The starting design is a nanobody set against an RNA polymerase sigma factor from Caldisericota, a kind of protein that directs bacterial transcription to promoters.

Target: MSIDLKEIIKRFKNGDDAAFEELYKGTVRYIYSIVYAYLLSKEDAEDVVQNTYLKIYALRKRIDDEKSLIAYMKRIAINYAFKMMRKRQTLKIAEPVSNDPEVKETAEEVLKNLEPQERLIMTLFYMDNASIKEICLLTGEKEGTIKSKLSRARDKLREVIANERV

Starting nanobody: DVQLQASGGGSVQAGGSLRLSCVASQNISTFPTLGWYRQVPGSQRERVALIVFGVIEYAGSVEGRFTISRDNAKNSIYLQMNNLKPEDSAVYYCRASDVNSYWGQGTQVTVSS

Modelled complex:
């Protein structure tokens, strides 16, 4: 994606709604992928994404640079995702189950074999290229716990991939 | 909404090499699963090489000969195929997957004896 986030941020802070649309189009897949990996629900992930961008628009004057914007987007999205997960547990809503044949060949099928926190940490580490320290800040977990969960998640994935037939 | 364009197929003699490319219309860094599959007429599409997050796996029949890779800057997925055998002849499809699965249109690989 060839987005000049630095230029977009300048326009966005000055109330340029076209810049906000460019930001959304250039980042929504990224934000969605993180949220979906944690929630495994298209509807819930869409809700979190929508709320995230509404919040970013409302907070646009506080954003100083590209690092601040990316950090805000991730933090807001993850916090909404955590809130959604807590709501499920409070209401005793079961985690979504897919019976769609595409699940066998999609990321969803692989991700089902990981716990929600494992899915989030794997996504941040491998897709976002986040450092262990950054993941600690985003998740509130200790470095040792993050390293342990990464190791366990990789082992689970190797088993899942090795056992799957086409 | 997501489009994948596969290329690089062709005809080659056994023992030869080919490099398949797949260019995505969107940032490939957002797809937890990337892969190459192949299909011979009358058979099911089979997995050749897969990247799930940072974990790479190959079908046993191609391990050591094929290498999957990605270039996020070019939104591209590659399959380097070395020491090709006639049984590798197939239409090769790239795939990118998140909540949905998106497929390339396929590129023909033909390996002659």
């Amino acid at each position: 994606m060839s987005i000049d986030l630095k230029e977009i941020i300048k326009r966005f802070k000055n109330g340029d709604d076209a810049a906000f649309e460019e930001l959304y189009k250039g980042t929504v897949r990224y934000i969605y992928s993180i949220v979906y990996a944690y929630l495994l629900s298209k509807e819930d992930a869409e809700d979190v994404v929508q709320n995230t961008y509404l919040k970013i628009y409302a907070l646009r004057k506080r954003i100083d640079d590209e690092k601040s914007l990316i950090a805000y987007m991730k933090r807001i999205a993850i916090n909404y995702a955590f809130k959604m997960m807590r709501k499920r547990q409070t209401l005793k809503i079961a985690e979504p189950v897919s019976n769609d044949p595409e699940v066998k060949e999609t990321a969803e099928e692989v991700l089902k074999n990981l716990e929600p926190q494992e899915r989030l940490i794997m996504t941040l580490f491998y897709m976002d290229n986040a450092s262990i320290k950054e993941i600690c800040l985003l998740t509130g977990e200790k470095e040792g716990t993050i390293k342990s969960k990464l190791s366990r998640a990789r082992d689970k994935l190797r088993e899942v991939i090795a056992n799957e037939r086409v | 909404d997501v489009q994948l364009q596969a290329s690089g197929g062709g005809s080659v003699q056994a023992g030869g090499s080919l490099r398949l490319s797949c260019v995505a219309s969107q940032n490939i860094s957002t797809f937890p699963t990337l892969g190459w599959y192949r299909q011979v007429p009358g058979s099911q599409r089979e997995r050749v090489a897969l990247i799930v997050f940072g974990v790479i796996e190959y079908a046993g029949s191609v391990e050591g000969r094929f290498t999957i890779s990605r270039d996020n800057a070019k939104n591209s997925i590659y399959l380097q195929m070395n020491n090709l055998k006639p049984e590798d002849s197939a239409v090769y499809y790239c795939r990118a997957s998140d909540v949905n699965s998106y497929w390339g249109q396929g590129t023909q690989v033909t390996v002659s004896s």

Numbering runs sequentially along each chain, rather than by an antibody scheme. The binder's CDR2 lies against a largely hydrophobic patch that includes target L111, M122, Y126, L157 and I161. CDR3 reaches both the target helix bearing R29, Y32 and Y36 and the loop around target E105, while CDR1 touches target R29, Y30 and A107. All structures and changes in binding here are computed, not measured.

## V52G and Y102A

Binder V52, in CDR2, packs against target V110, L157 and I161, while Y102, in CDR3, only grazes target R29. Which way does swapping them for glycine and alanine shift affinity?

Downward, by prediction, so the starting design remains the running best. The mutant has no reliable pose. Stripping away the valine's hydrophobic contact is a plausible cause, but the two swaps cannot be judged separately.

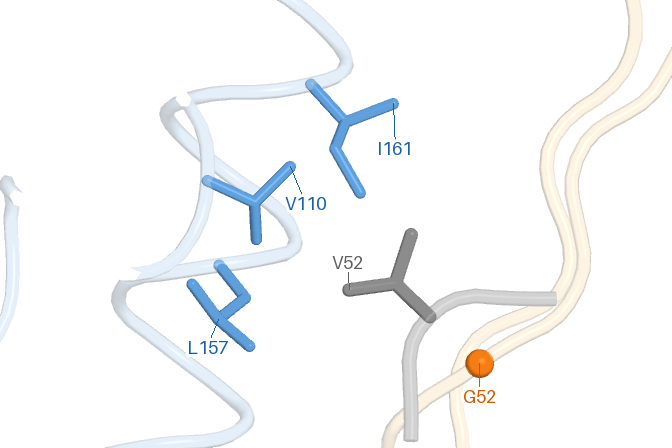
V52G with target V110, L157 and I161; close-ups show the old side chain in gray, the new in orange and target residues in blue. Each close-up shows one of several predicted models, with close polar atoms joined by dashes; the description keeps to bonds found in a majority of the models.

## G54I

Binder G54, in CDR2, just brushes target Y126. Is G54I bad news for binding?

Yes, predicted binding suffers, and the swap is dropped. No dependable pose emerges, so contacts cannot say why. The loop may need glycine's flexibility, or lack room for a branched side chain.

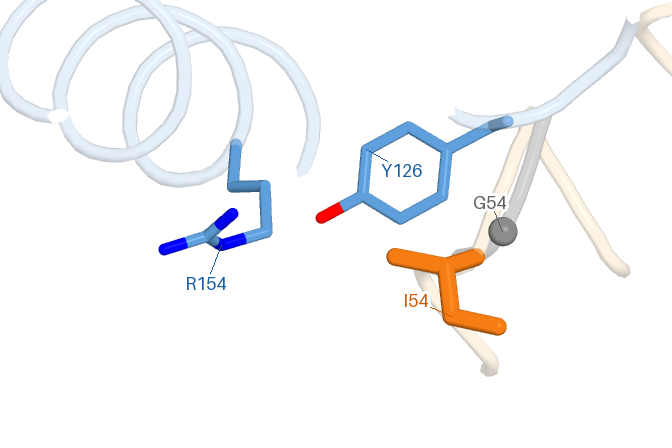
G54I with target Y126 and R154.

## D98L

Binder D98, in CDR3, forms a salt bridge with target R29. Does D98L make the binder bind better?

Yes, predicted binding goes up, and this mutant becomes the running best. Leucine packs against target S33 and Y36. Covering that helix face apparently outweighs losing the salt bridge, along with the contacts of binder T30 with target Y30 and binder P32 with target A107.

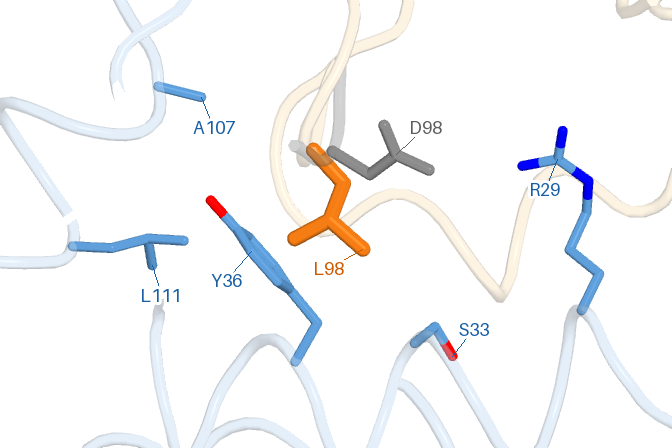
D98L with target R29, S33, Y36, A107 and L111.

## E57D

Binder E57, in CDR2, rests on target I161. Is E57D likely to strengthen binding?

Yes, the prediction improves, and the swap is carried forward. Aspartate keeps the I161 contact and adds a salt bridge with target R165, suggesting that the shorter side chain places its charge better. Binder T30 also regains target Y30, and binder S101 hydrogen-bonds to the backbone of target E105.

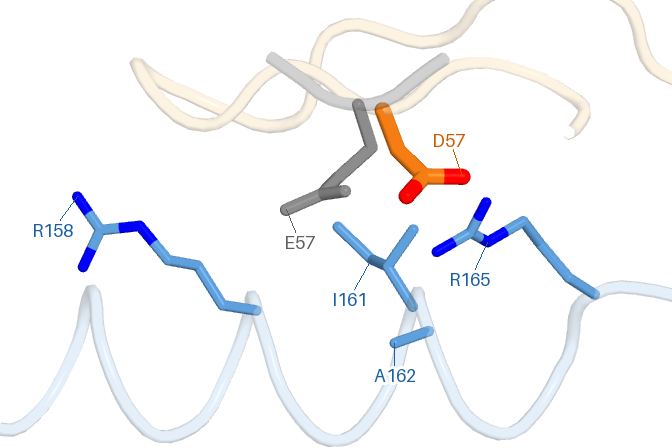
E57D with target R158, I161, A162 and R165.

## S101T

Binder S101, in CDR3, now has that hydrogen bond to target E105. In which direction does S101T move affinity?

Neither: predicted affinity is about the same, and serine stays. Threonine only skims target E102 and T106, and binder T30 slips off target Y30. The lost hydrogen bond seems to contribute little.

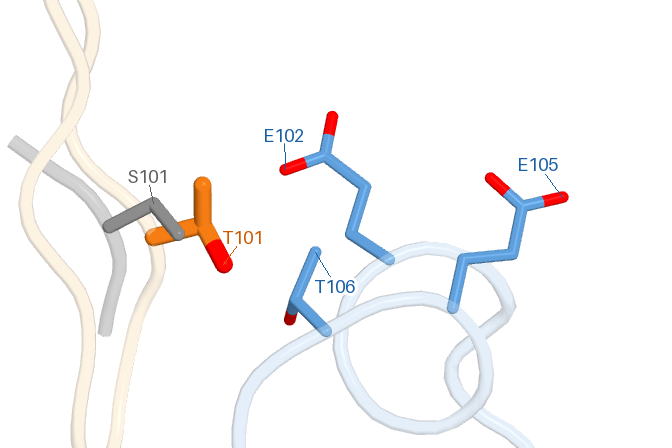
S101T with target E102, E105 and T106.

## S29R and T33R

In CDR1, binder S29 lightly touches target M127, and binder T33 lightly touches target A107. Is swapping both for arginine bad news for binding?

No, it is good news: predicted binding rises, and both swaps join the running best. Binder R29 only grazes target M127, D128 and N129. Binder R33 forms salt bridges with target E105 and E164, hydrogen-bonds to the E105 backbone and packs along E105 to A107.

In the binder's framework, R47 gains salt bridges to the same glutamates and Y37 hydrogen-bonds to E105, while the contacts of binder T30 with target Y30 and binder S101 with E105 disappear. Positive charge beside these acids is a plausible explanation, though this mutant cannot divide the credit between the swaps.

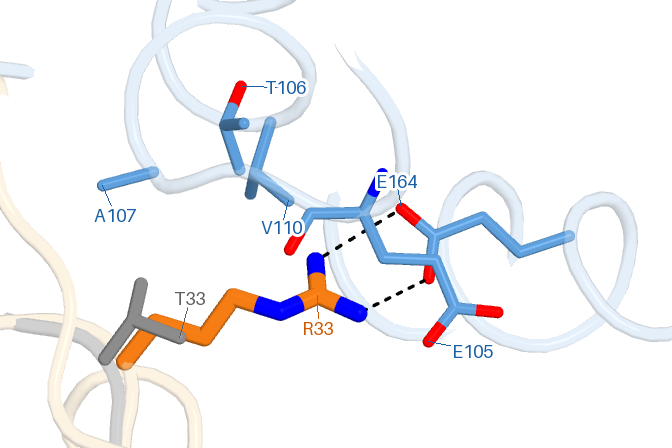
T33R with target E105, T106, A107, V110 and E164.

## R33K

Binder R33 now links target E105 and E164. Does R33K make the binder bind better?

No, modelled binding stays about the same, and arginine is kept. Lysine makes neither salt bridge, instead hydrogen-bonding to the backbone of target T106 and packing on A107. Binder Y37 and R47 lose their bonds to target E105, but binder R95 gains a salt bridge to it. The charged network appears able to rearrange at little cost.

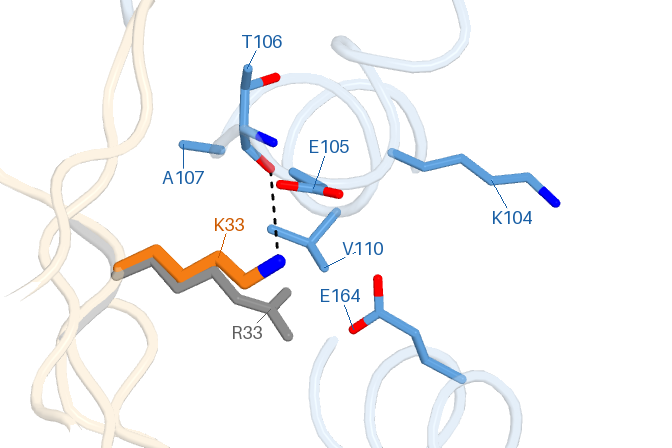
R33K with target K104, E105, T106, A107, V110 and E164.

## L50F and S97P

Binder L50, in CDR2, sits against target I161, and binder S97, in CDR3, hydrogen-bonds to the backbone of target A107. Are L50F and S97P together likely to strengthen binding?

No, they are predicted to weaken it greatly, and both are discarded. The mutant finds no convincing pose. Phenylalanine may crowd the interface, or proline may distort CDR3; either or both could be responsible.

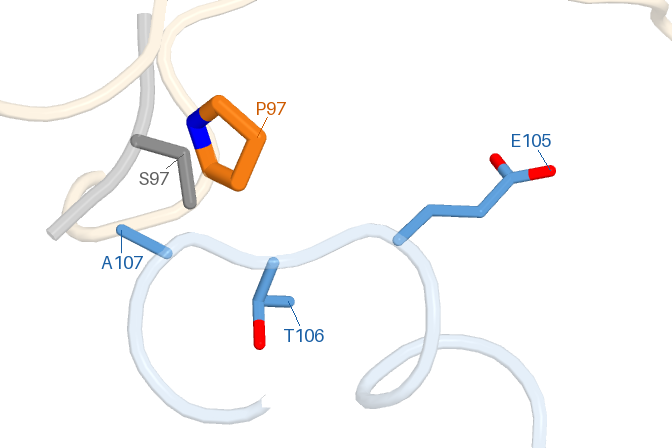
S97P with target E105, T106 and A107.

## F53W

Binder F53, in CDR2, nestles among target L111, M122, T123, Y126, M127 and L157. Which way does F53W shift affinity?

Neither way, in the prediction, so phenylalanine remains. Tryptophan keeps these contacts except for L157. Binder P32 gains target L111, while binder V52 loses target V110. The pocket seems to accept a larger ring without rewarding it.

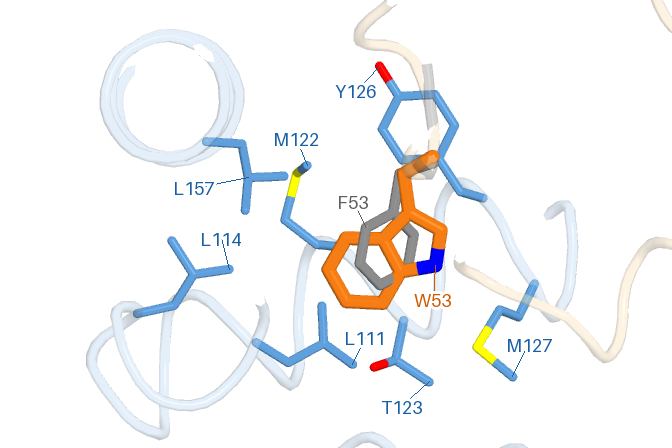
F53W with target L111, L114, M122, T123, Y126, M127 and L157.

## V99P

Binder V99, in CDR3, lies against target Y32, Y36 and K42. Is V99P bad news for binding?

No, the computed news is neutral, and valine stays. Proline covers the same residues, so a compact nonpolar side chain may be enough here. New hydrogen bonds, from the binder's L98 backbone to target R29 and from binder N100 to target K42, bring no clear net gain.

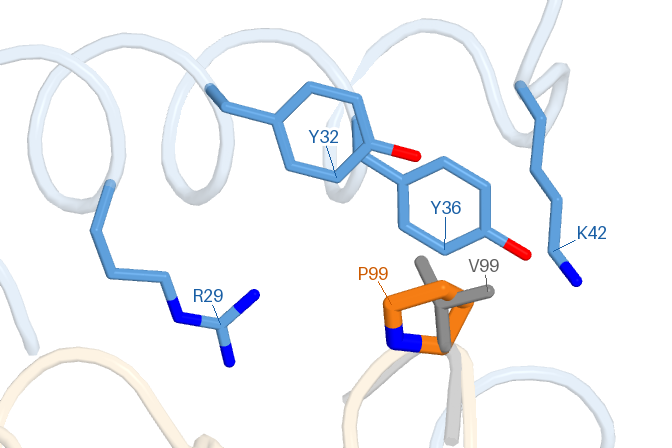
V99P with target R29, Y32, Y36 and K42.

## S97Y

Binder S97 still hydrogen-bonds to the backbone of target A107. Does S97Y make the binder bind better?

No, it is predicted to bind worse, and the running best stands. Tyrosine gives up that bond and leans on target E105, while binder R33 loses its salt bridge to E105 and its packing on target T106. The bulky ring probably disturbs the fit around this loop.

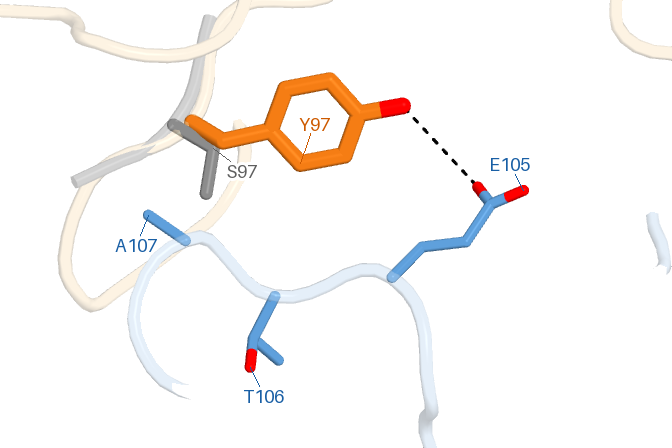
S97Y with target E105, T106 and A107.

## R95K

Binder R95, in CDR3, hydrogen-bonds to the backbone of target K104 and E105 and packs against E105. Is R95K likely to strengthen binding?

No, it is predicted to be about neutral, and is not adopted. Lysine retains only the hydrogen bond to E105, which, with the positive charge preserved, may suffice.

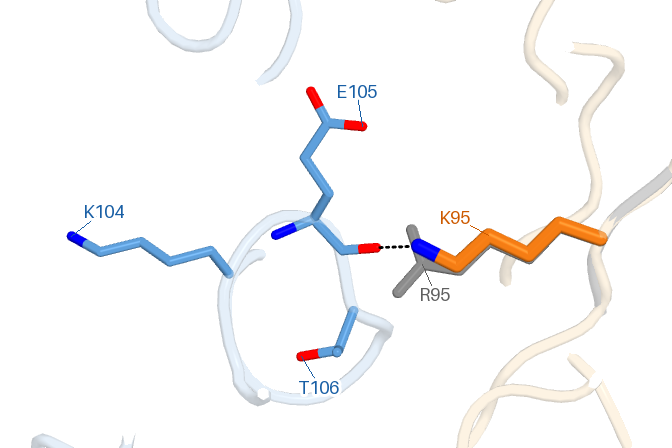
R95K with target K104, E105 and T106.

## R29K

Binder R29, in CDR1, makes only glancing contact with target M127, D128 and N129. In which direction does R29K move affinity?

Neither: expected affinity is essentially unchanged, and arginine stays. Lysine settles against target Y30 instead. That the side chain can change partners so freely suggests neither contact is decisive.

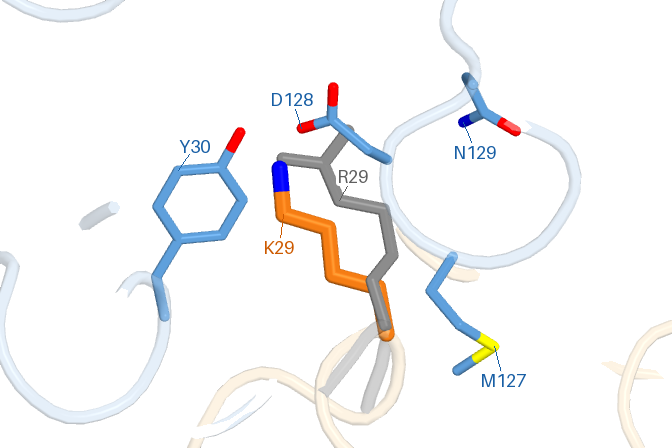
R29K with target Y30, M127, D128 and N129.

## V52Y

Binder V52 still packs against target V110, L157 and I161. Is V52Y bad news for binding?

Yes, predicted binding suffers badly, and the swap is rejected. Tyrosine keeps those contacts, adds target A107 and hydrogen-bonds to the backbone of target A107 and L111. However, binder R33 and R47 lose their salt bridges to target E105, although binder R95 gains one. Fitting the hydroxyl into this hydrophobic site may be costly or displace the binder, but the contacts alone do not explain so large a drop.

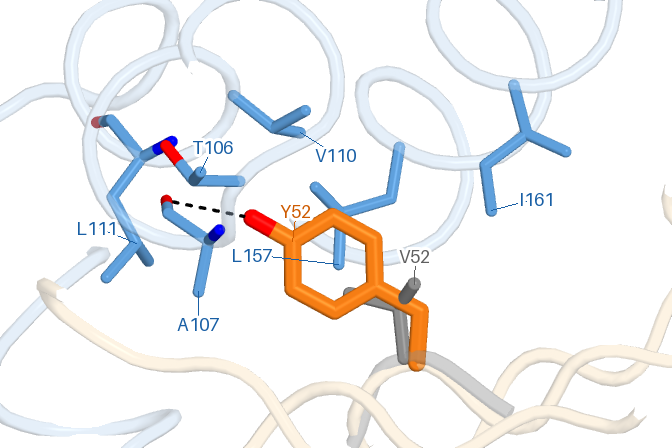
V52Y with target T106, A107, V110, L111, L157 and I161.

## R33N

Binder R33 lies along the target's E105 loop, pairing with both E105 and E164. Does R33N make the binder bind better?

No, modelled binding is worse, so arginine stays. Asparagine touches only target A107. Binder Y37, R47 and R95 also lose bonds to target E105, E164 and K104, respectively. Since lysine is tolerated, length and positive charge probably matter more here than any particular salt bridge.

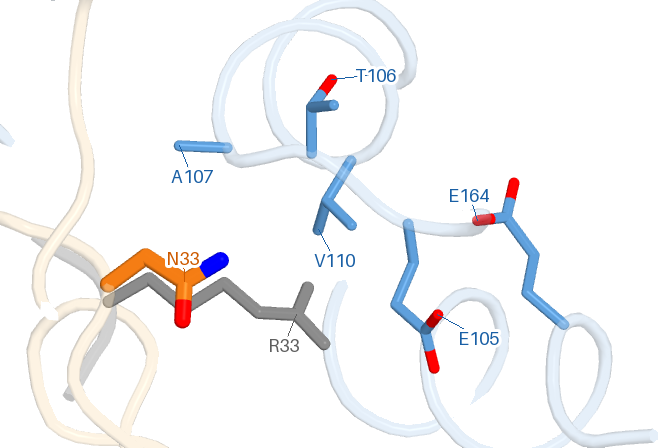
R33N with target E105, T106, A107, V110 and E164.

## L50N

Binder L50 packs against target I161. Is L50N, with no accompanying swap, likely to strengthen binding?

No, predicted binding falls sharply, and leucine is retained. Asparagine makes no lasting target contact. Binder V52 also loses target L157, binder T30 loses target S33, and binder R33 loses its salt bridge to target E105. Leucine likely supports the surrounding interface in a way a small polar group cannot.

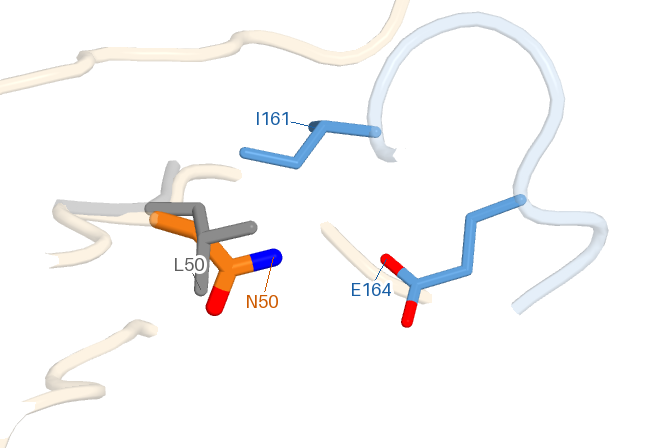
L50N with target I161 and E164.

## V52F

Binder V52 remains against target V110, L157 and I161. Which way does V52F shift affinity?

Upward, by prediction, making this mutant the running best. Phenylalanine keeps the valine's contacts and extends to target A107 and L111. Binder Y37 now packs on target E105 and binder L98 on target A37, though binder S97 loses its hydrogen bond to A107 and binder R33 leaves target T106. Tyrosine differs only by a hydroxyl, so this site appears to welcome a ring provided it is wholly nonpolar.

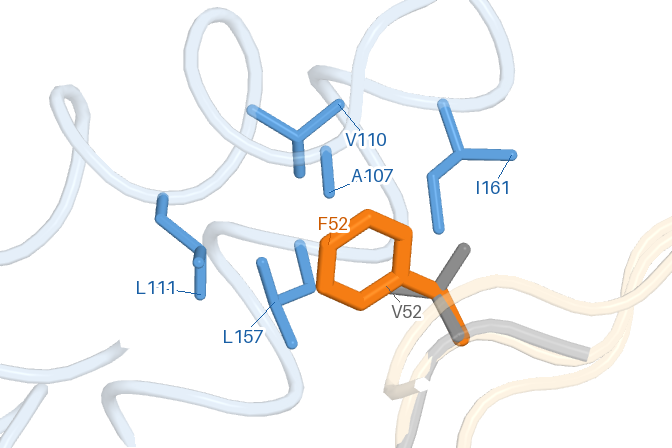
V52F with target A107, V110, L111, L157 and I161.

## What does this target want from a binder?

The best design overall carries S29R, T33R, V52F, E57D and D98L. It has a confidently modelled interface and is predicted to bind far better than the start.

Final nanobody: DVQLQASGGGSVQAGGSLRLSCVASQNIRTFPRLGWYRQVPGSQRERVALIFFGVIDYAGSVEGRFTISRDNAKNSIYLQMNNLKPEDSAVYYCRASLVNSYWGQGTQVTVSS

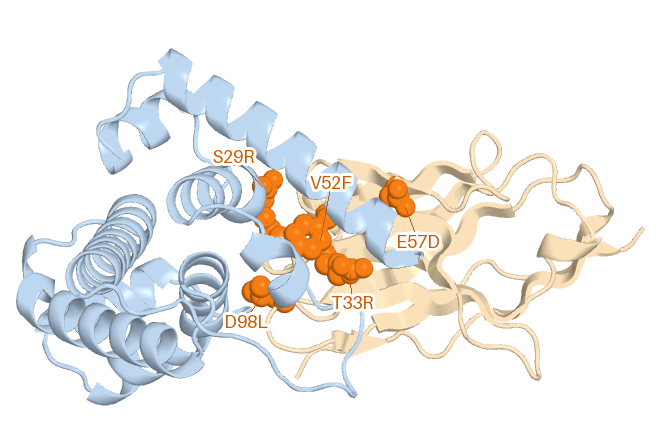
The whole final complex, with the target pale blue, the binder pale orange and side chains that differ from the start as orange spheres.

The predictions favor a hydrophobic CDR2: leucine at binder position 50 against target I161, phenylalanine at 52 between target V110, L111 and L157, and phenylalanine or tryptophan at 53 beside target M122 and Y126. In CDR3, they favor leucine at 98 and valine or proline at 99, against target Y36 and its neighbors.

Around this packing, they favor matching charges: arginine or lysine at binder position 33 near target E105 and E164, either of those residues at 95 by the E105 loop, and aspartate at 57 facing target R165. Binder positions 29 and 101 tolerate conservative swaps.

They disfavor asparagine at binder position 33 or 50, tyrosine at 52, and added bulk such as isoleucine at 54 or tyrosine at 97. The pairs V52G with Y102A and L50F with S97P also fare poorly, though the blame within each is unresolved. Extra hydrogen bonds alone do not guarantee stronger predicted binding.